Designing a minibinder against a DUF2218 domain-containing protein

The target is a DUF2218 domain-containing protein from Actinomycetes.

Target sequence: MTILSSRADVPTDAPARYAKQLVSHLGRKAPFTEDADGAWTITVGEARGRILVGDGVLTLHVEASDVETLDRLEHALGSHLERFGARAGLTVAWRRDAD

Starting minibinder: MRARARARAGGEGMSEEEEELLEILRDLKDILDELYDIEDDLYDEEDALAGSGDREDRRIRRRIKRIIDRLSRIYDEIFEIAEYVEEELRRARQ

Co-folded model of the target and the binder:
């Protein structure tokens, strides 16, 4: 089984706030779980999305077994974050692994 | 805030304070979702006007962008209130 992954590191002075906004909004349809490190994870089948709160950065990470699912997770996390951060000019640039 | 007759079942579930806080939080989250959807509609209207070379359409677009900015600020304020209510709910459960 092939696992595809993608990552976006979004510099921001409010990473925890944006993480909460994402989890609150997206979590109404499918629950996020918080792990011991404070990262938020959503799992749909074998696909996985993660939101990691760093110092001055919010990291989004997605994994899926096919490109179509990976694209959907990238869009779901990235477009919502760009909306919440629109006034701050946040942009999400995804980088797929092993390039 | 809606007042309800006290219905104290077996006492192992939720306190009256917890029930009130949950109702408030639900309402706030519903409002946040509605604001998000209204902003989606406004972005769509803005995009629909983007193809026009008409000066009046450009003026309307700028006004729509200003309304979106105002709604985004209101969203952030309601979100702050929702966070406060979540904190109060956590305290009521301890």
């Amino acid at each position: 089984m092939t696992i595809l992954s993608s990552r976006a590191d979004v510099p921001t002075d409010a990473p925890a706030r944006y993480a909460k906004q994402l989890v609150s909004h997206l979590g109404r349809k499918a629950p996020f779980t918080e792990d011991a490190d404070g990262a938020w994870t959503i799992t749909v089948g074998e696909a996985r999305g993660r939101i990691l709160v760093g110092d001055g950065v919010l990291t989004l990470h997605v994994e899926a077994s096919d490109v179509e699912t990976l694209d959907r997770l990238e869009h779901a996390l990235g477009s919502h974050l760009e909306r919440f951060g629109a006034r701050a000019g946040l942009t999400v640039a995804w980088r797929r692994d092993a390039d | 805030m809606r007042a309800r007759a006290r219905a104290r079942a077996g006492g192992e579930g939720m306190s009256e304070e917890e029930e009130e806080l949950l109702e408030i939080l639900r309402d706030l989250k519903d409002i946040l979702d509605e604001l998000y959807d209204i902003e989606d509609d406004l972005y769509d209207e803005e995009d629909a006007l983007a193809g026009s070379g008409d000066r009046e359409d450009r003026r309307i677009r700028r006004r729509i962008k200003r309304i979106i900015d105002r709604l985004s600020r209101i969203y952030d304020e309601i979100f702050e209130i929702a966070e406060y209510v979540e904190e109060e709910l956590r305290r009521a459960r301890q």

All structures and effects on binding described here are computed predictions, and none has been measured.

1. Does D40M in the binder leave binding unchanged? No, predicted binding goes down sharply. Asp40, on the binder's first helix, forms a salt bridge with the target's Arg83, and with methionine there the binder can no longer be placed reliably on the target. A neutral, greasy side chain cannot balance arginine's positive charge, which is a likely reason. The starting design remains our reference, the best design so far, on which each step builds.

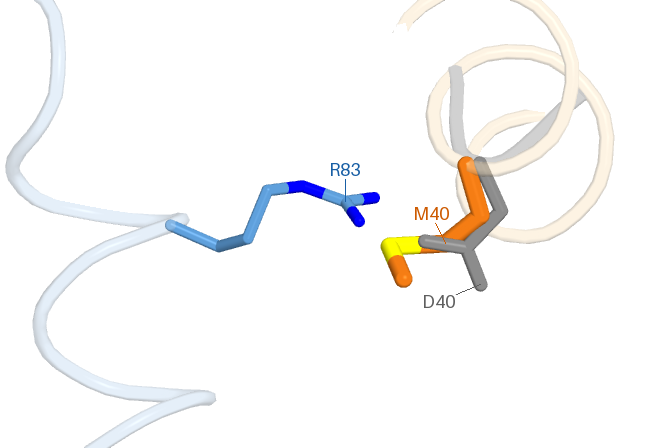
D40M laid onto the earlier design's pose near target Arg83, with the old side chain in gray, the new one in orange and the target's residues in blue. The close-ups each come from a single predicted structure, whose polar contacts are dashed; a bond that most other predictions lack is treated as absent in the text.

2. Good or bad for binding: Y75Q with F79M? Bad, and by a wide predicted margin. On the binder's second helix, Tyr75 rests against the target's Phe84, and Phe79 against its Lys20 and Gln21. With both rings replaced by flexible chains, no trustworthy model of the complex emerges. Lost aromatic packing is a plausible cause, though we cannot divide the blame between the mutations.

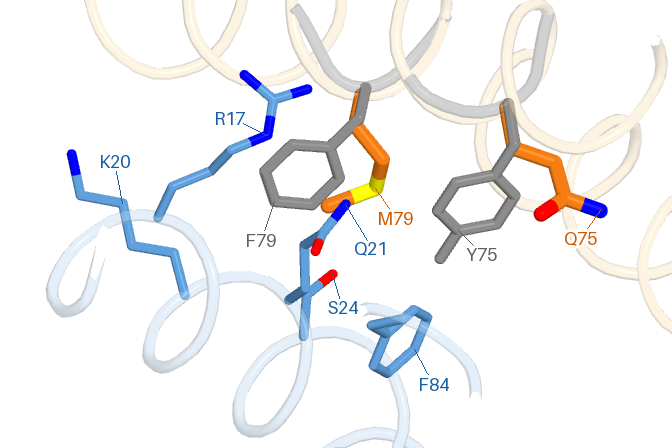
Y75Q and F79M laid onto the earlier design's pose, with target Arg17, Lys20, Gln21, Ser24 and Phe84.

3. True or false: the variant with D33H, E39N and Y43H binds less tightly than the reference does? False; it is predicted to bind more tightly. His33 gives up the salt bridge that Asp33 makes with target Arg28, but still lies against it and adds packing and a hydrogen bond with target His25. Asn39 only grazes target Arg83, which Glu39 bridges, while His43 leans on that arginine as tyrosine does. Elsewhere on the binder, Asp37 now pairs with Arg28 as Lys29 and Asp30 let go of it, and Asp44 and Asp47 pair with Arg83. This reshuffling of charge pairs may explain the gain. All three mutations enter the reference.

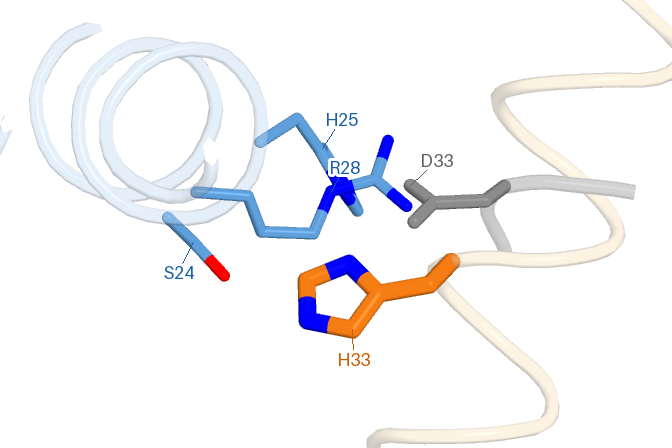
D33H beside target Ser24, His25 and Arg28.

4. Does D47E leave binding intact? Yes, and it improves it in the prediction. Either acid forms a salt bridge with target Arg83, but glutamate is one carbon longer and may reach it more comfortably. The binder's Asp40 also settles against target His25, while its Asp69 and Ser72 lose their packing against target Arg87. Glu47 is carried forward.

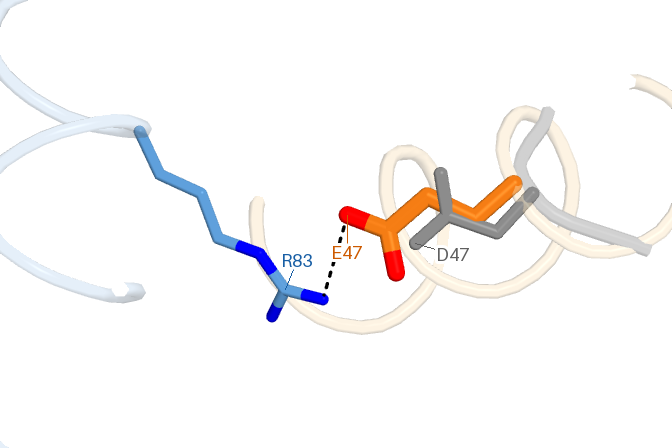
D47E beside target Arg83.

5. Does N39R leave binding unchanged? No, modelled binding falls steeply. The binder's Asn39 makes only glancing contact with target Arg83, yet arginine in its place leaves the whole docking uncertain. A positive charge here could repel Arg83 or compete for the acids that hold it, so even a lightly used position can restrict our choices.

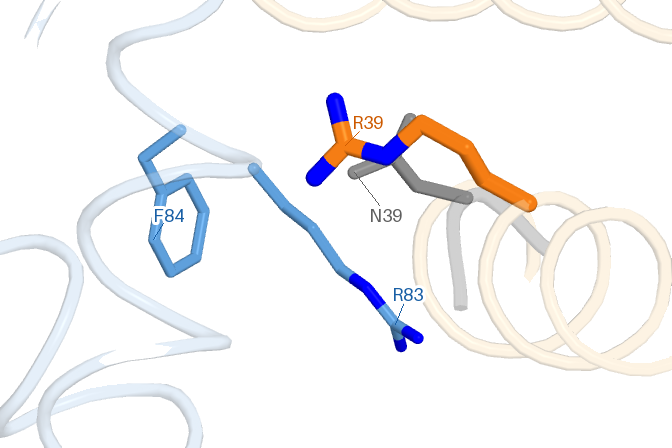
N39R near target Arg83 and Phe84.

6. Good or bad for binding: H33N with D37L? Very bad, according to the prediction. Asn33 trades histidine's packing against target Arg28 for a hydrogen bond to target His25, and Leu37 loses the salt bridge to Arg28 without finding another partner. The binder's Asp40 also comes away from His25. Releasing Arg28 at both positions probably costs more than the new hydrogen bond returns.

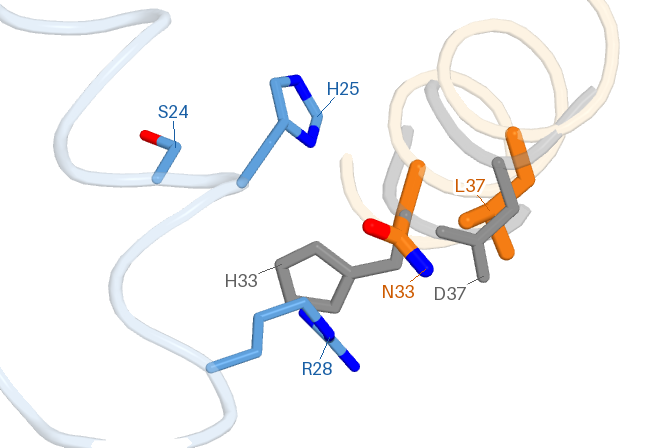
H33N and D37L with target Ser24, His25 and Arg28.

7. True or false: the variant with E34D, R73F and Y75K binds less tightly than the reference does? True, it is expected to bind less tightly. Binder position 34 has no lasting contact either way. Phe73 still lies against target Arg87 and removes a close pairing of positive charges, while Lys75 still touches target Phe84. However, the binder's Ser72 loses a hydrogen bond to Arg87. That loss, or lysine being a poorer partner for a ring, may outweigh any relief from repulsion.

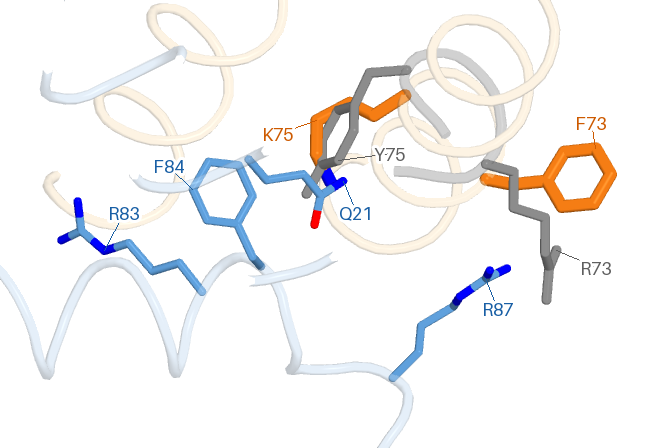
R73F and Y75K with target Gln21, Arg83, Phe84 and Arg87.

8. Do D44N and E83Q leave binding intact? No, they severely impair predicted binding. In the reference, the binder's Asp44 bridges to the target's Arg83, and the binder's Glu83 both lies along and bridges to the target's Lys20. The amides keep roughly the same shapes, yet the variant finds no dependable position on the target. That points to charge as the important feature at one or both sites.

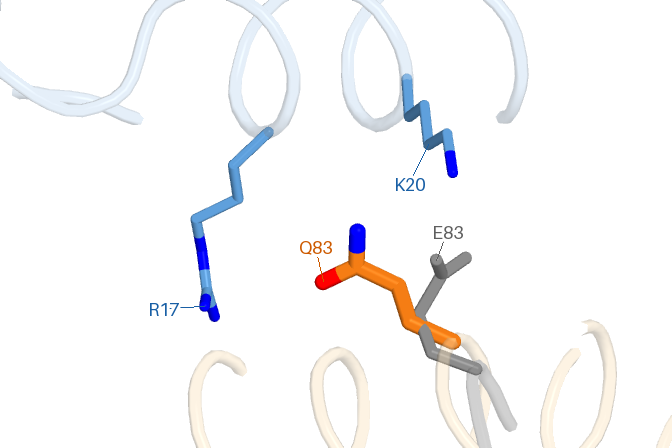
E83Q near target Arg17 and Lys20.

9. Do Y36F, H43Y and Y75K leave binding unchanged? No, computed binding goes down a long way. Phe36 keeps the packing against target His25 and Phe84, and Tyr43 keeps that against target Arg83. Lys75, however, only brushes target Gln21 and Phe84, and the binder's Ser72 again loses a hydrogen bond to target Arg87. Weaker packing at 75 is one suspect, but the other mutations may contribute even with their contacts preserved.

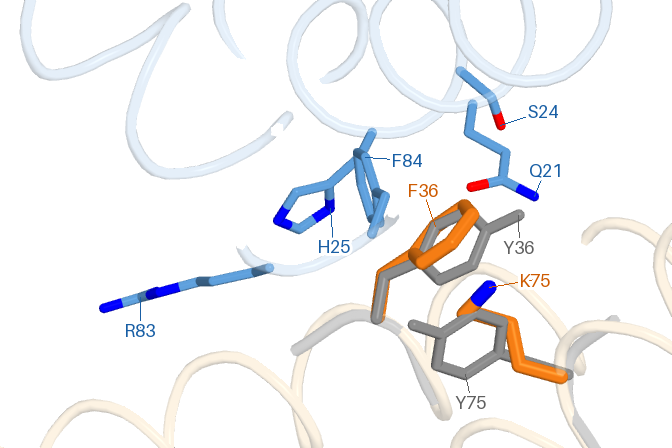
Y36F and Y75K with target Gln21, Ser24, His25, Arg83 and Phe84.

10. Good or bad for binding: F79Y? Bad, with a large predicted loss from a single added hydroxyl. Phe79 sits against target Arg17, Lys20 and Gln21, whereas Tyr79 loses Gln21. On the binder's other helix, Asp40 gives up its hydrogen bonds to target His25 and His80, which bond instead to binder His33 and Tyr36. Perhaps the hydroxyl fits poorly and nudges the binder out of position.

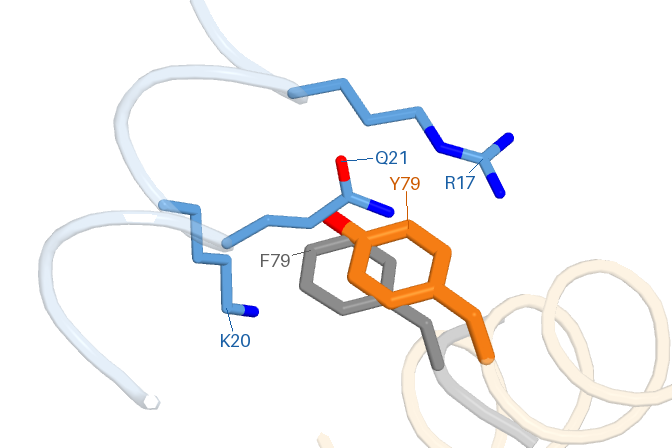
F79Y against target Arg17, Lys20 and Gln21.

11. True or false: the D37N variant binds less tightly than the reference does? True, its predicted binding is far weaker. Asp37 forms a salt bridge with target Arg28, while Asn37, nearly the same size but neutral, holds on to nothing. The binder's Asp40 also loses its grip on target His25 and His80. Because this mutation comes alone, it makes a good case for negative charge at position 37.

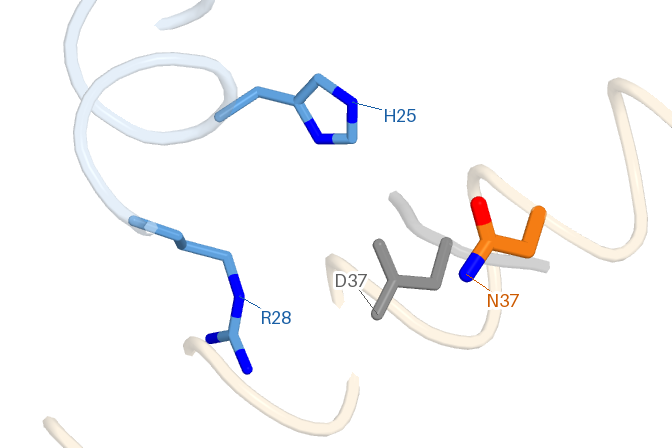
D37N near target His25 and Arg28.

12. Do D40Q, R73E and Y75I leave binding intact? No, they are predicted to damage it badly, and no reliable bound arrangement appears. In the reference, Asp40 ties together target His25, His80 and Arg83, and Tyr75 meets target Phe84. Replacing Arg73 with an acid looks attractive next to target Arg87, but any benefit may be swamped by losing the charge at 40 and the ring at 75.

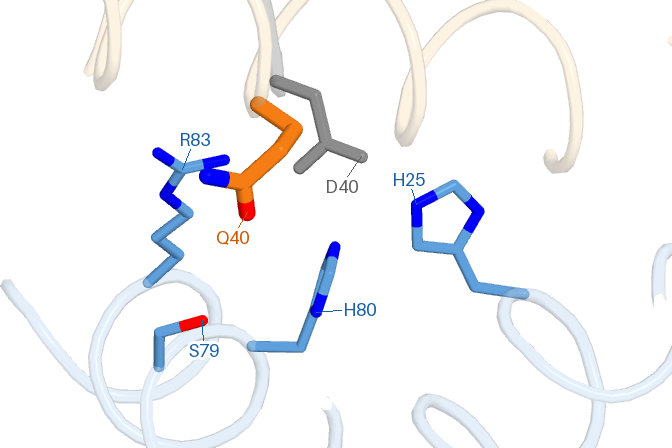
D40Q laid onto the earlier design's pose, with target His25, Ser79, His80 and Arg83.

13. Do D40S, R73E and F79D leave binding unchanged? No, predicted binding drops heavily, and the complex is too uncertain for us to read new contacts. Serine cannot replace Asp40's salt bridge to target Arg83, and aspartate lacks the broad face that Phe79 offers to target Arg17, Lys20 and Gln21. Glu73 again comes in company, so its own effect near target Arg87 stays unknown.

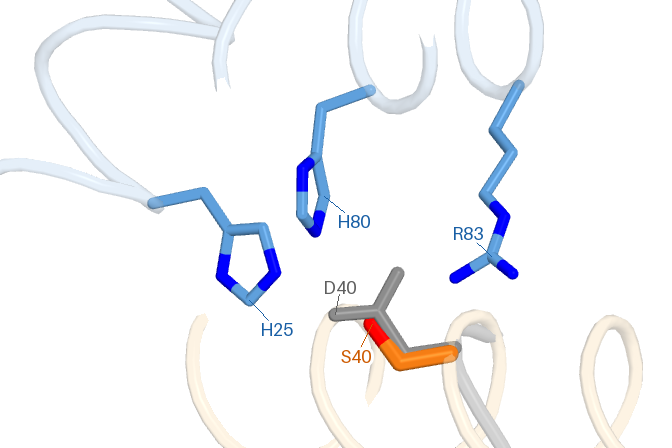
D40S laid onto the earlier design's pose, with target His25, His80 and Arg83.

14. Good or bad for binding: D37N, D76Y and F79L together? Bad; the computed loss is large, and the binder's placement becomes doubtful. We already know that D37N is costly alone. In addition, D76Y removes an acid that bridges target Arg17 and Arg87, and F79L removes the ring lying against target Arg17, Lys20 and Gln21. Both could add to the harm, but this step cannot establish that.

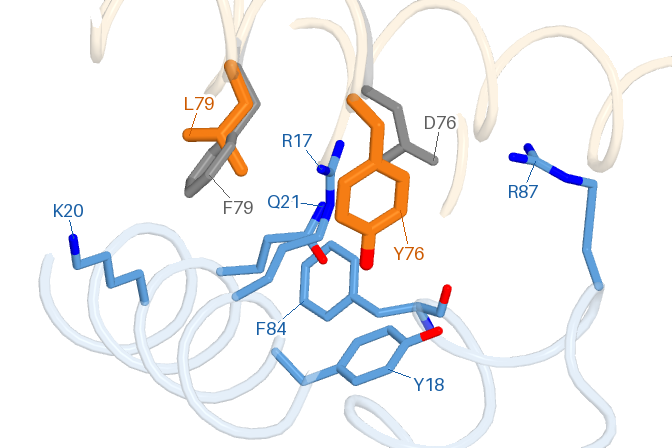
D76Y and F79L laid onto the earlier design's pose, with target Arg17, Tyr18, Lys20, Gln21, Phe84 and Arg87.

15. True or false: the variant with Y75N, D76N and E83A binds less tightly than the reference does? True, much less tightly in the model. Asn75 leaves target Phe84, Asn76 only skims target Arg17 and Arg87 where aspartate bridges both, and Ala83 no longer holds target Lys20. The binder's Asp44 also loses its salt bridge, and its Ser72 a hydrogen bond. The second helix appears to surrender much of its hold at once.

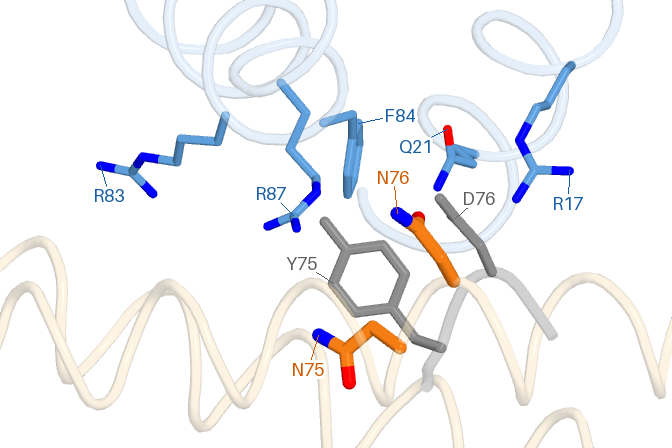
Y75N and D76N with target Arg17, Gln21, Arg83, Phe84 and Arg87.

16. Do L21Y, H33F and Y75M leave binding intact? No, they greatly weaken predicted binding. Binder position 21 has no stable contact before or after. Phe33 keeps the packing against target Arg28, adds a backbone hydrogen bond to it and reaches target Ser24, but Met75 loses target Phe84. The missing ring at 75 is a reasonable suspect, and the added contacts at 33 do not rescue the combination.

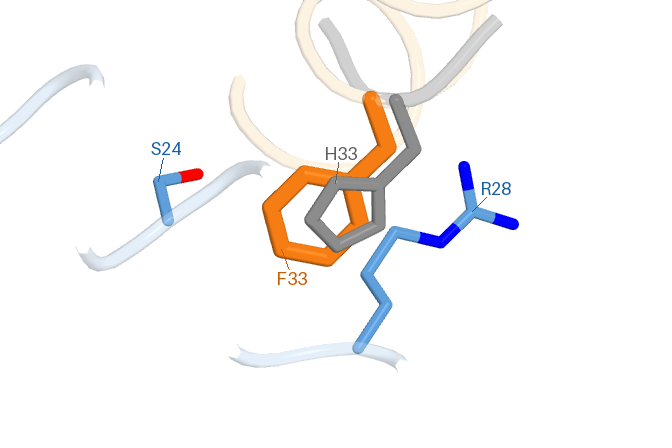
H33F beside target Ser24 and Arg28.

17. Does Y36L leave binding unchanged? No, expected binding goes down sharply. Leucine touches target His25 and Phe84 just as tyrosine does, but the binder's second helix changes its contacts. Tyr75 moves from Phe84 to target Gln21, Phe79 loses Gln21, and Glu80 loses its salt bridge to target Arg17, although Asp69 and Ser72 gain packing against target Arg87. The flat ring at 36 may help to seat both helices.

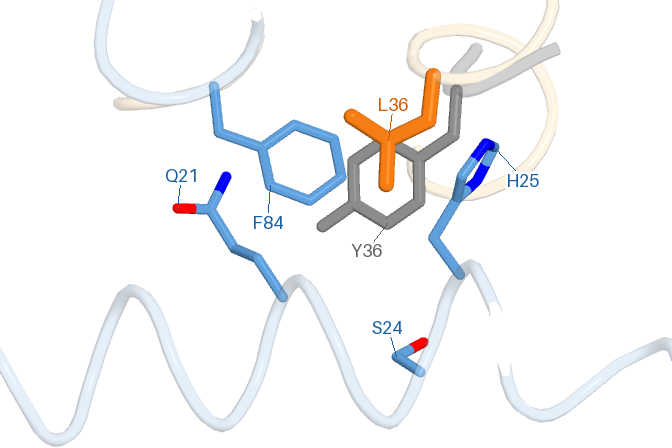
Y36L with target Gln21, Ser24, His25 and Phe84.

18. Good or bad for binding: H43Y, which restores the starting residue? Bad, and the predicted drop is large. Either ring lies against target Arg83, so the local contact does not explain it. The cause may be indirect, since the binder's Asp40 loses target His25 and His80 while its Tyr36 takes up His80. This isolates one mutation from step 3 and supports histidine at 43, at least in the present reference.

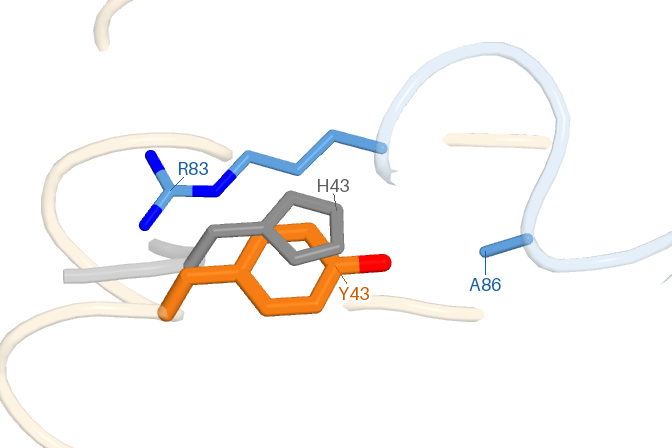
H43Y near target Arg83 and Ala86.

19. True or false: the variant with E80D and A82D binds less tightly than the reference does? False; tighter binding is predicted. The binder's Asp80 keeps glutamate's salt bridge to target Arg17, and position 82 has no persistent contact as either alanine or aspartate. The contacts therefore offer no explanation. A shorter acid might fit better, or extra negative charge might suit this positive surface from a distance. Both mutations join the reference.

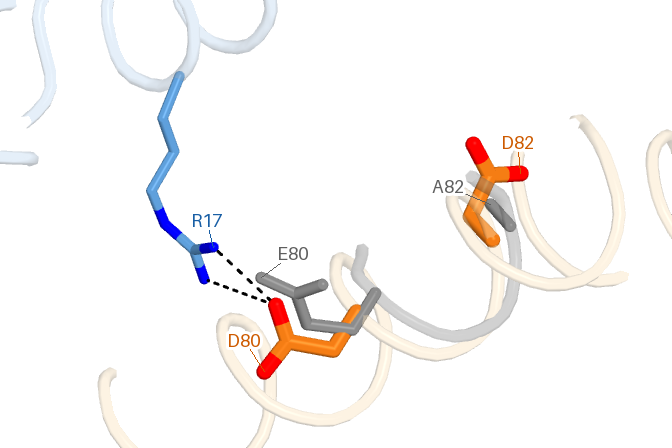
E80D and A82D with target Arg17.

The best design overall is the one from step 19. It carries D33H, E39N, Y43H, D47E, E80D and A82D, its interface is modelled with confidence, and it is predicted to bind far better than the starting design.

Final sequence: MRARARARAGGEGMSEEEEELLEILRDLKDILHELYDINDDLHDEEEALAGSGDREDRRIRRRIKRIIDRLSRIYDEIFDIDEYVEEELRRARQ

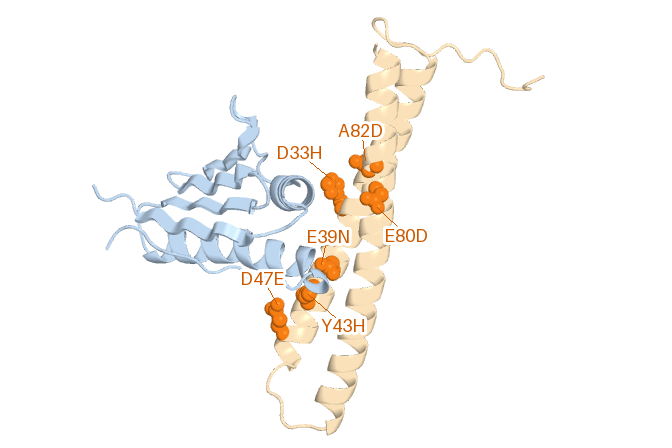
The whole final complex, with the target in pale blue, the binder in pale orange and the side chains that differ from the start as orange spheres.

So what does this target want from a binder? The predictions favor acids placed to meet its positive side chains. On the binder's first helix, Asp37 meets target Arg28, while Asp40, Asp44 and Glu47 gather around target Arg83, with Asp40 also bonding to target His25 and His80. On the second helix, Asp76 bridges target Arg17 and Arg87, Asp80 pairs with Arg17, and Glu83 pairs with target Lys20. Single mutations give the clearest support at positions 37, 40 and 47, where the last prefers the longer acid.

Among these charges, the predictions favor particular rings on the binder: Tyr36 against target His25 and Phe84, His43 against target Arg83, and Phe79 against target Arg17, Lys20 and Gln21. Tyr75 on target Phe84 and His33 on target Arg28 also look worth keeping, though their evidence comes only from combined mutations. The changes to avoid are neutralizing the interface acids, putting arginine at 39, and exchanging the rings for nonaromatic side chains. Even a similar ring is no safe substitute, since tyrosine at either 43 or 79 is predicted to weaken binding greatly.